# Binder substitutions against a YtxH domain-containing protein

The target was a YtxH domain-containing protein from unclassified Chloroflexota, possibly a single domain of it.

Target sequence: MPSEESNKTKKAAETLGKMLRAFGASVGEILDDPTVKEKAKELAESIVDAAAKVSQSKVKAEEVRARFRNVGKAAQTLGSSLDKHFKSTEEIKG

Starting minibinder sequence: QEEEEEEEEEEEHHHGSIKKLQRKLKRFLRQIRRTAKKMEKRLDRHHHHHGDDDEELLELALEIIEMFQKQLEKIMKLLASLRKARQ

In silico complex, binder last:
């Protein structure tokens, strides 16, 4: 029988996936920056992939580690895109 | 000139909300990077110690997922408020 923790993790991952899709769409719309939109979608997908992999019981630890490494890279890339976006806006305003 | 002053006030409200979004996004991304690195280190140890830690890994994964959810809820509320203001 599957454990209660496994069921909770699967439900939590599904909810996170819905929130991440909405997050990517909303950030792209509000900032109206194609690069930021693309990188936000990439981060969202990387986290969904990592959550899905960790919720599977028959996956190699190396594959899960690679997914979290990709999450870190995507977060760094989105951060750089945000810095460029907001720096450009500040320079135009002031 | 009076129109310029009113425009500056409106821009300050939008700038303040967008500046708040920038800060929350940077904090969120920092937490994601720290969490991902912690998970990588944990999985590296798990690889060396067999699969007996599957329950601990699952518990850590749940904690990570819930932390992401809480941070996203804060950002999504701010994003929704900004979308409503644009309407």
């Amino acid at each position: 029988m599957p454990s209660e923790e496994s069921n909770k993790t699967k439900k939590a991952a599904e909810t996170l996936g819905k929130m991440l899709r909405a997050f990517g769409a909303s950030v792209g719309e509000i900032l109206d920056d194609p690069t930021v939109k693309e990188k936000a979608k990439e981060l969202a997908e990387s986290i969904v992939d990592a959550a899905a992999k960790v919720s599977q019981s028959k996956v190699k630890a190396e594959e899960v580690r690679a997914r979290f490494r990709n999450v870190g890279k995507a977060a760094q890339t989105l951060g750089s895109s945000l810095d460029k976006h907001f720096k450009s806006t500040e320079e135009i305003k002031g | 000139q009076e129109e310029e002053e009113e425009e500056e006030e409106e821009e300050e409200h939008h700038h303040g909300s967008i500046k708040k979004l920038q800060r929350k996004l940077k904090r969120f991304l920092r937490q994601i990077r720290r969490t991902a690195k912690k998970m990588e280190k944990r999985l590296d140890r798990h690889h060396h110690h067999h699969g007996d830690d599957d329950e601990e890994l699952l518990e850590l994964a749940l904690e990570i997922i819930e932390m992401f959810q809480k941070q996203l809820e804060k950002i999504m509320k701010l994003l929704a408020s900004l979308r409503k203001a644009r309407q």

All structures and outcomes here were computed, and none was measured.

## Helix 2 along target Met19 to Ile30

The first mutant, Leu72Met, replaced a leucine on the binder's helix 2 that rested against target Met19, Leu20 and Phe23. Predicted binding went down. Methionine reached the same three residues, while binder Gln69 lost touch with Met19. An unbranched, flexible side chain may have paid more to settle into this hydrophobic patch without finding new partners.

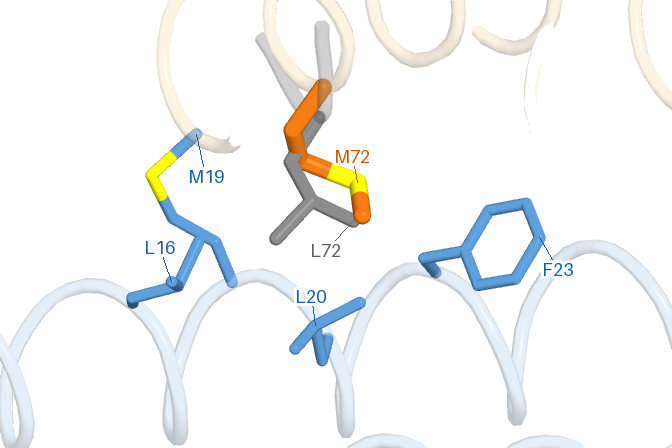
Leu72Met beside target Leu16, Met19, Leu20 and Phe23, with the old side chain gray, the new one orange and target residues blue. Here and below, any dashes link polar atoms that lie close in one sampled model; only those that persist from model to model count as bonds in the text.

Arg83Lys changed a binder residue that formed a salt bridge with target Glu29 and leaned on Ile30. The binding outlook was likely neutral, and the starting design remained the best so far. Lysine preserved both interactions, suggesting that either long, positively charged side chain could serve.

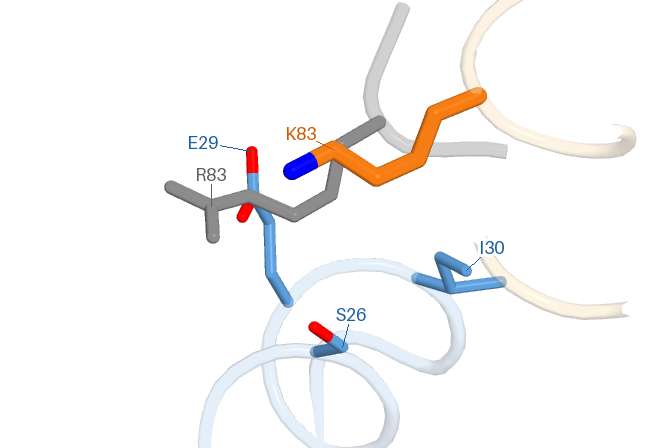
Arg83Lys with target Ser26, Glu29 and Ile30.

## Around target Phe68, Phe23 and Ala75

Glu40Met altered a helix 1 glutamate that lay against target Arg65, Phe68 and Arg69, forming a salt bridge with the last. Modeling suggested that the binder gained affinity, and this mutant became the best design so far. Methionine kept all three neighbors without the salt bridge, and binder Met39 picked up target Val54. An aromatic ring flanked by arginine stems offers considerable nonpolar surface, and covering it was probably worth more than an exposed charge pair.

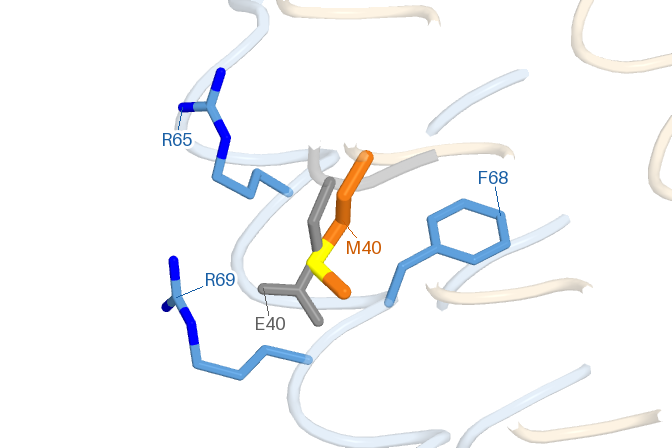
Glu40Met with target Arg65, Phe68 and Arg69.

Met76Val shortened a helix 2 side chain that touched target Ala22 and Phe23. Its predicted affinity was compromised relative to the Glu40Met design. Valine only grazed target Met19 and Phe23. It was probably too short to cover this surface, and branching at the beta carbon also makes valine less comfortable in a helix.

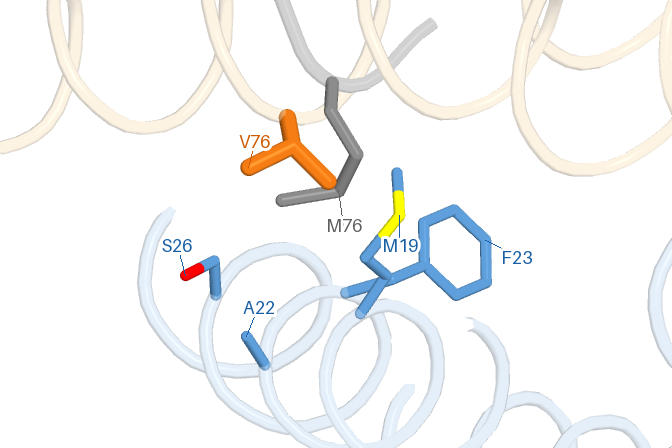
Met76Val with target Met19, Ala22, Phe23 and Ser26.

Leu29Arg put a charge on helix 1 where leucine had met target Ala75 and Leu78. It yielded a looser binder in the model. Arginine instead lay against target Gly79 and Phe86 and formed salt bridges with Asp83 and Glu90. The binder shifted, and its Ile32, Arg33 and Ala36 each lost a contact. The new charge pairs apparently could not make up for the disturbed nonpolar fit.

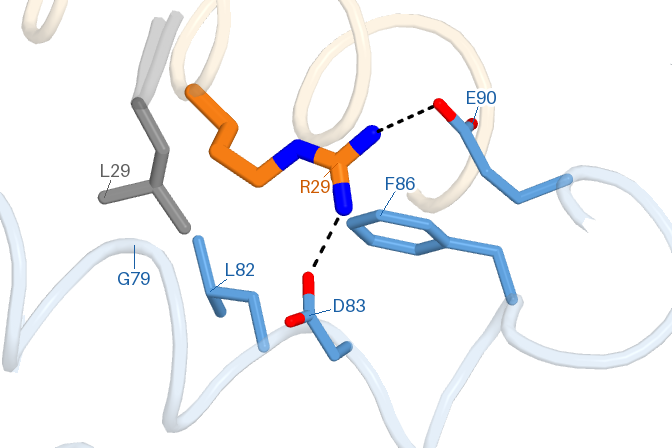
Leu29Arg, with the old binder overlaid on the new pose, near target Gly79, Leu82, Asp83, Phe86 and Glu90.

Leu72Val returned to the binder leucine facing target Met19, Leu20 and Phe23. Predicted affinity stayed level with the best design so far, and the substitution was not kept. Valine held Met19 and Leu20 but no longer reached Phe23. Taken with the methionine result, this suggested that a compact, branched shape mattered more here than reach.

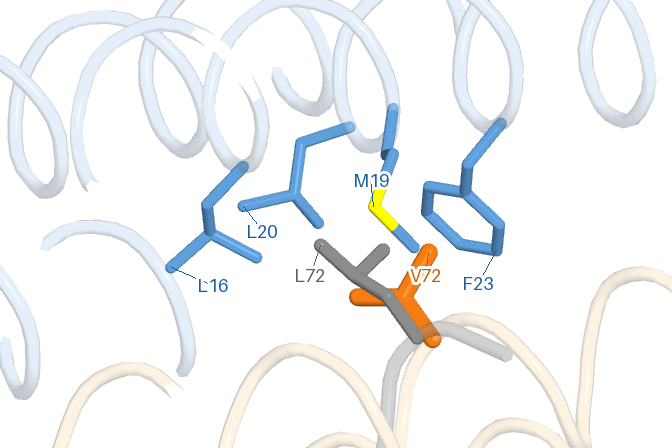
Leu72Val with target Leu16, Met19, Leu20 and Phe23.

## The middle of helix 1 and the start of helix 2

Ile32Met replaced a helix 1 residue that contacted target Ile47 in the best design so far. Computed binding went down. Methionine kept Ile47 and added target Leu43, but binder Met39 lost target Val54 and binder Ile65 lost target Ala51. The longer side chain may have gained its extra neighbor at the expense of the fit elsewhere.

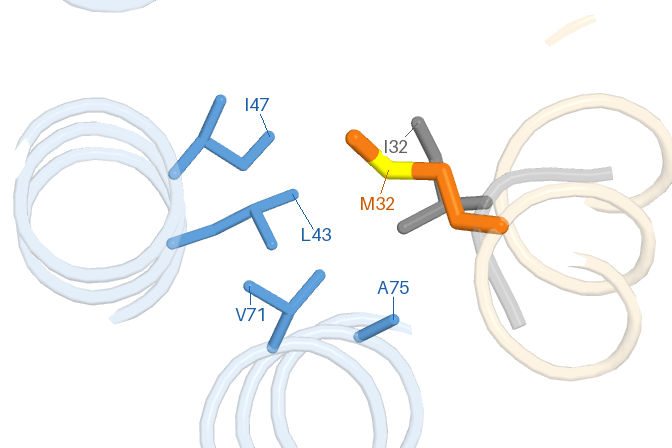
Ile32Met with target Leu43, Ile47, Val71 and Ala75.

Phe28Met + Asp54Glu changed both helices. Binder Phe28 had touched target Phe23, while binder Asp54 lay against target Lys58 and hydrogen-bonded to its backbone. The predicted binding outlook was strongly negative. Met28 still met Phe23, but Glu54 lacked the hydrogen bond and only skimmed target Ser57, Lys58 and Val59. Losing the aromatic ring, the backbone bond or both could have been responsible, since neither substitution was tried alone.

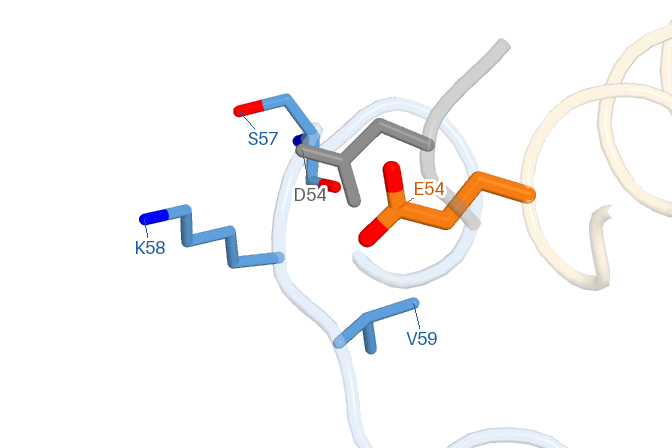
Asp54Glu with target Ser57, Lys58 and Val59.

Ile32Val removed one carbon from the binder side chain touching target Ile47. Modeling suggested that the binder lost affinity. Valine contacted target Ala75 instead, and binder Phe68 parted from the target's own Phe68. With both a longer and a shorter residue faring worse, this space seemed closely matched to isoleucine.

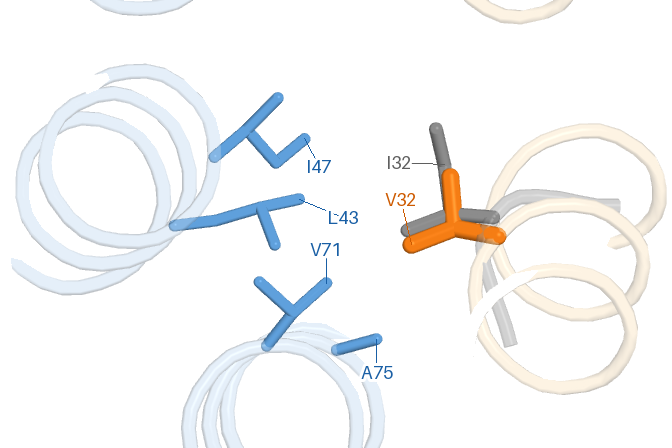
Ile32Val with target Leu43, Ile47, Val71 and Ala75.

## The target's Leu16 patch and Phe68 to Asp83 helix

Ile65Leu + Met76Leu altered two helix 2 positions. Ile65 had sat among target Ala12, Ala13, Leu16 and Ala51, and Met76 against target Ala22 and Phe23. Predicted affinity was improved, and this became the best design so far, with Glu40Met retained. Leu65 kept the same neighbors, Leu76 added target Met19, and binder Leu72 gained target Leu16, although binder Asp54 and Gln69 lost their hydrogen bonds to the target backbone. Leucine suits helices better than isoleucine, is less flexible than methionine and reaches farther than valine. Any of these properties might have helped, but the credit belonged to the pair.

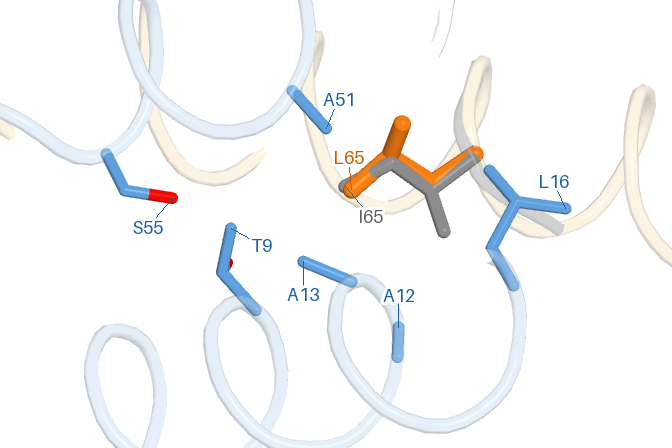
Ile65Leu with target Thr9, Ala12, Ala13, Leu16, Ala51 and Ser55.

Lys26Met replaced a helix 1 lysine that formed a salt bridge with target Asp83. The model gave a binder equivalent to the best design so far, so lysine stayed. Methionine settled against target Gly79 and Leu82, and this nonpolar contact apparently offset the missing charge pair.

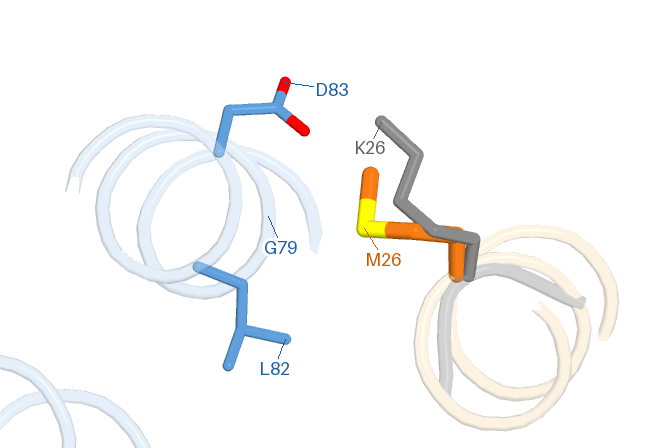
Lys26Met with target Gly79, Leu82 and Asp83.

Ala36Ser added a hydroxyl to a small helix 1 residue nestled against target Phe68 and Val71. Predicted affinity held level, and the substitution was not carried forward. Serine traded those contacts for a hydrogen bond to the backbone of target Phe68. It was probably small enough to fit, with that bond paying for the polar group's place in the interface.

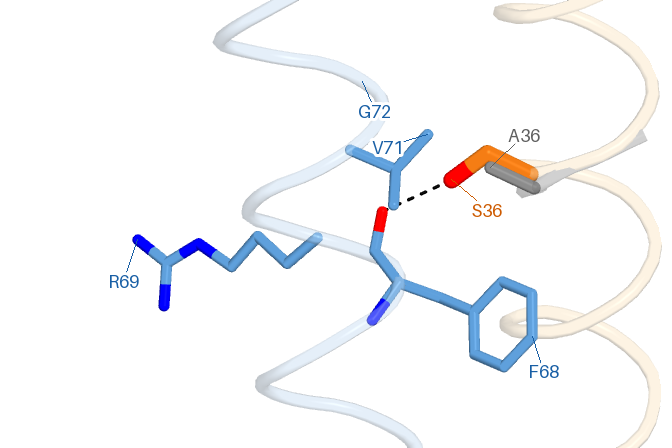
Ala36Ser with target Phe68, Arg69, Val71 and Gly72.

Leu29Ile + Glu73Met changed the binder leucine facing target Ala75 and Leu78, along with a helix 2 glutamate beside target Met19. Binding was predicted to go down. Ile29 kept both neighbors and added target Gly79, Met73 still touched Met19, and binder Leu72 lost target Leu16. That last contact had also disappeared in the neutral Lys26Met and Ala36Ser mutants, so the contacts did not explain the decline or single out either substitution.

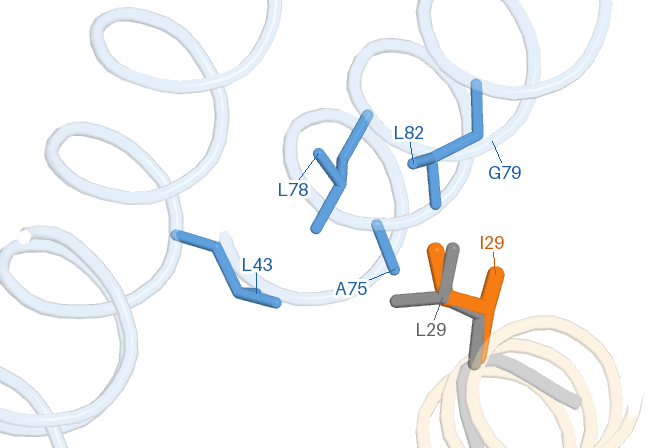
Leu29Ile with target Leu43, Ala75, Leu78, Gly79 and Leu82.

Glu66Met + Gln69Ala involved two helix 2 residues: Glu66 had no consistent partner on the target, and Gln69 touched target Met19. The binding outlook was likely negative. Met66 found no lasting partner either, while Ala69 contacted target Leu16 in place of Met19. On helix 1, Phe28 lost target Phe23, Ile32 lost Ile47 and Ala36 lost Val71. Shortening residue 69 may have altered how the binder sat, though an effect of Met66 could not be excluded.

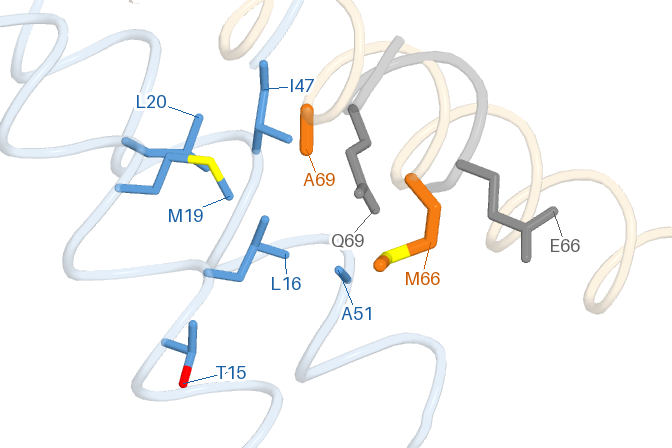
Gln69Ala and Glu66Met with target Thr15, Leu16, Met19, Leu20, Ile47 and Ala51.

## Along helix 1 and beside target Ser6 and Thr9

Ala36Leu enlarged the binder residue facing target Phe68 and Val71. Modeling suggested a large loss of affinity. Leucine touched the same two residues, but binder Phe28, Ile32 and Arg33 lost target Phe23, Ile47 and Ala75, respectively. Since serine had been tolerated, bulk was the likely problem: where helices approach closely, a large side chain can wedge them apart, however well its chemistry matches.

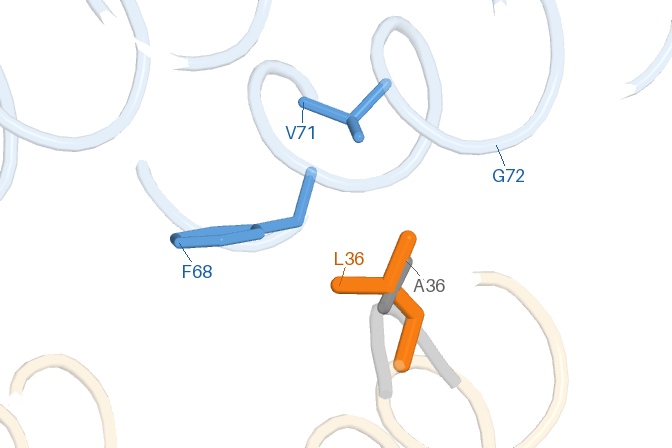
Ala36Leu with target Phe68, Val71 and Gly72.

Leu25Tyr + Leu43Met replaced two helix 1 leucines, the first against target Phe23 and Leu82 and the second against target Val64 and Arg65. The result was a much looser binder in the model. Tyr25 kept its neighbors, while Met43 held Val64 and exchanged Arg65 for Ala61. Binder Phe28 and Ile32 again lost their partners, and binder Leu65 lost target Leu16. Crowding by tyrosine's ring and hydroxyl was a plausible cause, but could not be separated from the effect of Met43.

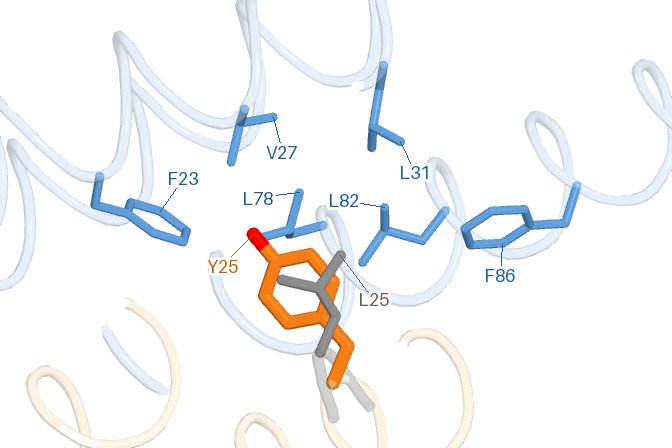
Leu25Tyr with target Phe23, Val27, Leu31, Leu78, Leu82 and Phe86.

Ala36Ser + Leu58Lys changed the binder alanine beside target Phe68 and Val71 and a helix 2 leucine resting on target Ser6 and Thr9. Predicted affinity stayed level, and the pair was not kept. Ser36 again bonded to the backbone of target Phe68, while binder Lys58 turned toward target Ser57 and hydrogen-bonded to the backbone of Gln56. Because Ala36Ser alone had been neutral, lysine also seemed tolerated, probably because this edge of the interface was polar.

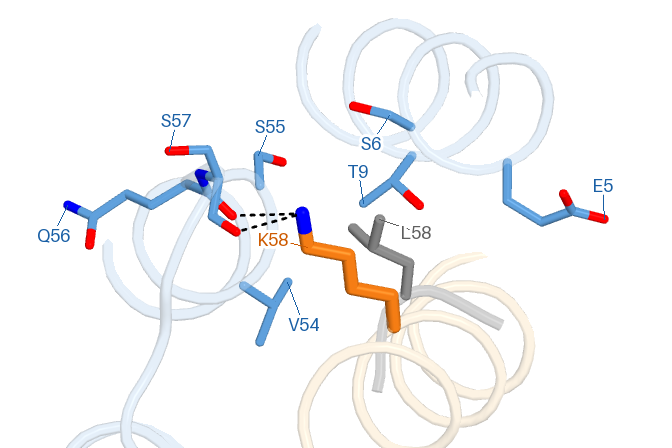
Leu58Lys with target Glu5, Ser6, Thr9, Val54, Ser55, Gln56 and Ser57.

## What the target wants from a binder

The best design overall carried Glu40Met + Ile65Leu + Met76Leu. It was predicted to bind better than the starting design, and its interface was modeled with confidence.

Final sequence: QEEEEEEEEEEEHHHGSIKKLQRKLKRFLRQIRRTAKKMMKRLDRHHHHHGDDDEELLELALEILEMFQKQLEKILKLLASLRKARQ

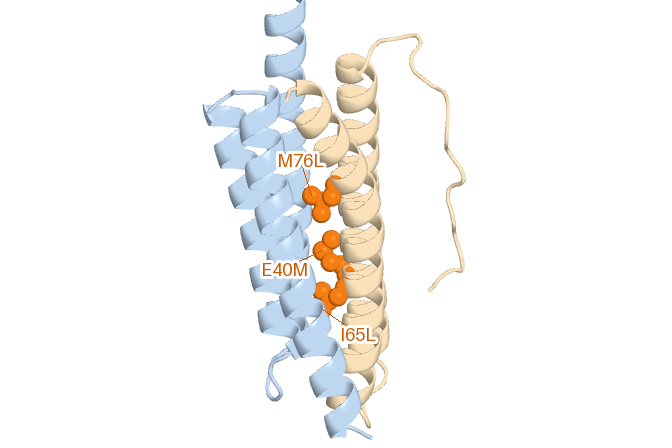
The final complex, with the target pale blue, the binder pale orange and side chains that differ from the start shown as orange spheres.

The predictions favored a mostly nonpolar face spread over both binder helices. On helix 2, Leu65, Phe68, Leu72, Leu76 and Leu79 covered the target from Ala12 to Ile30, also reaching Ile47 and Ala51. Leucines at 65 and 76 were favored together. Position 72 accepted leucine or valine, whereas methionine there and valine at 76 were disfavored.

On helix 1, the predictions favored isoleucine at 32, a small alanine or serine at 36, and methionine over glutamate at 40, beside target Phe68. Binder Leu25, Phe28, Leu29 and Leu43 completed this face, and every mutant that replaced one of them fared worse, although most carried a second substitution.

The edges were more forgiving in the models: binder position 83 took arginine or lysine opposite target Glu29, position 26 lysine or methionine, and position 58 leucine or lysine. The changes to avoid were added bulk at 36, arginine at 29, and lengthening or shortening Ile32. All three large predicted losses broke the contact between binder Ile32 and target Ile47, suggesting that preserving the close fit between helices mattered more than adding a local contact.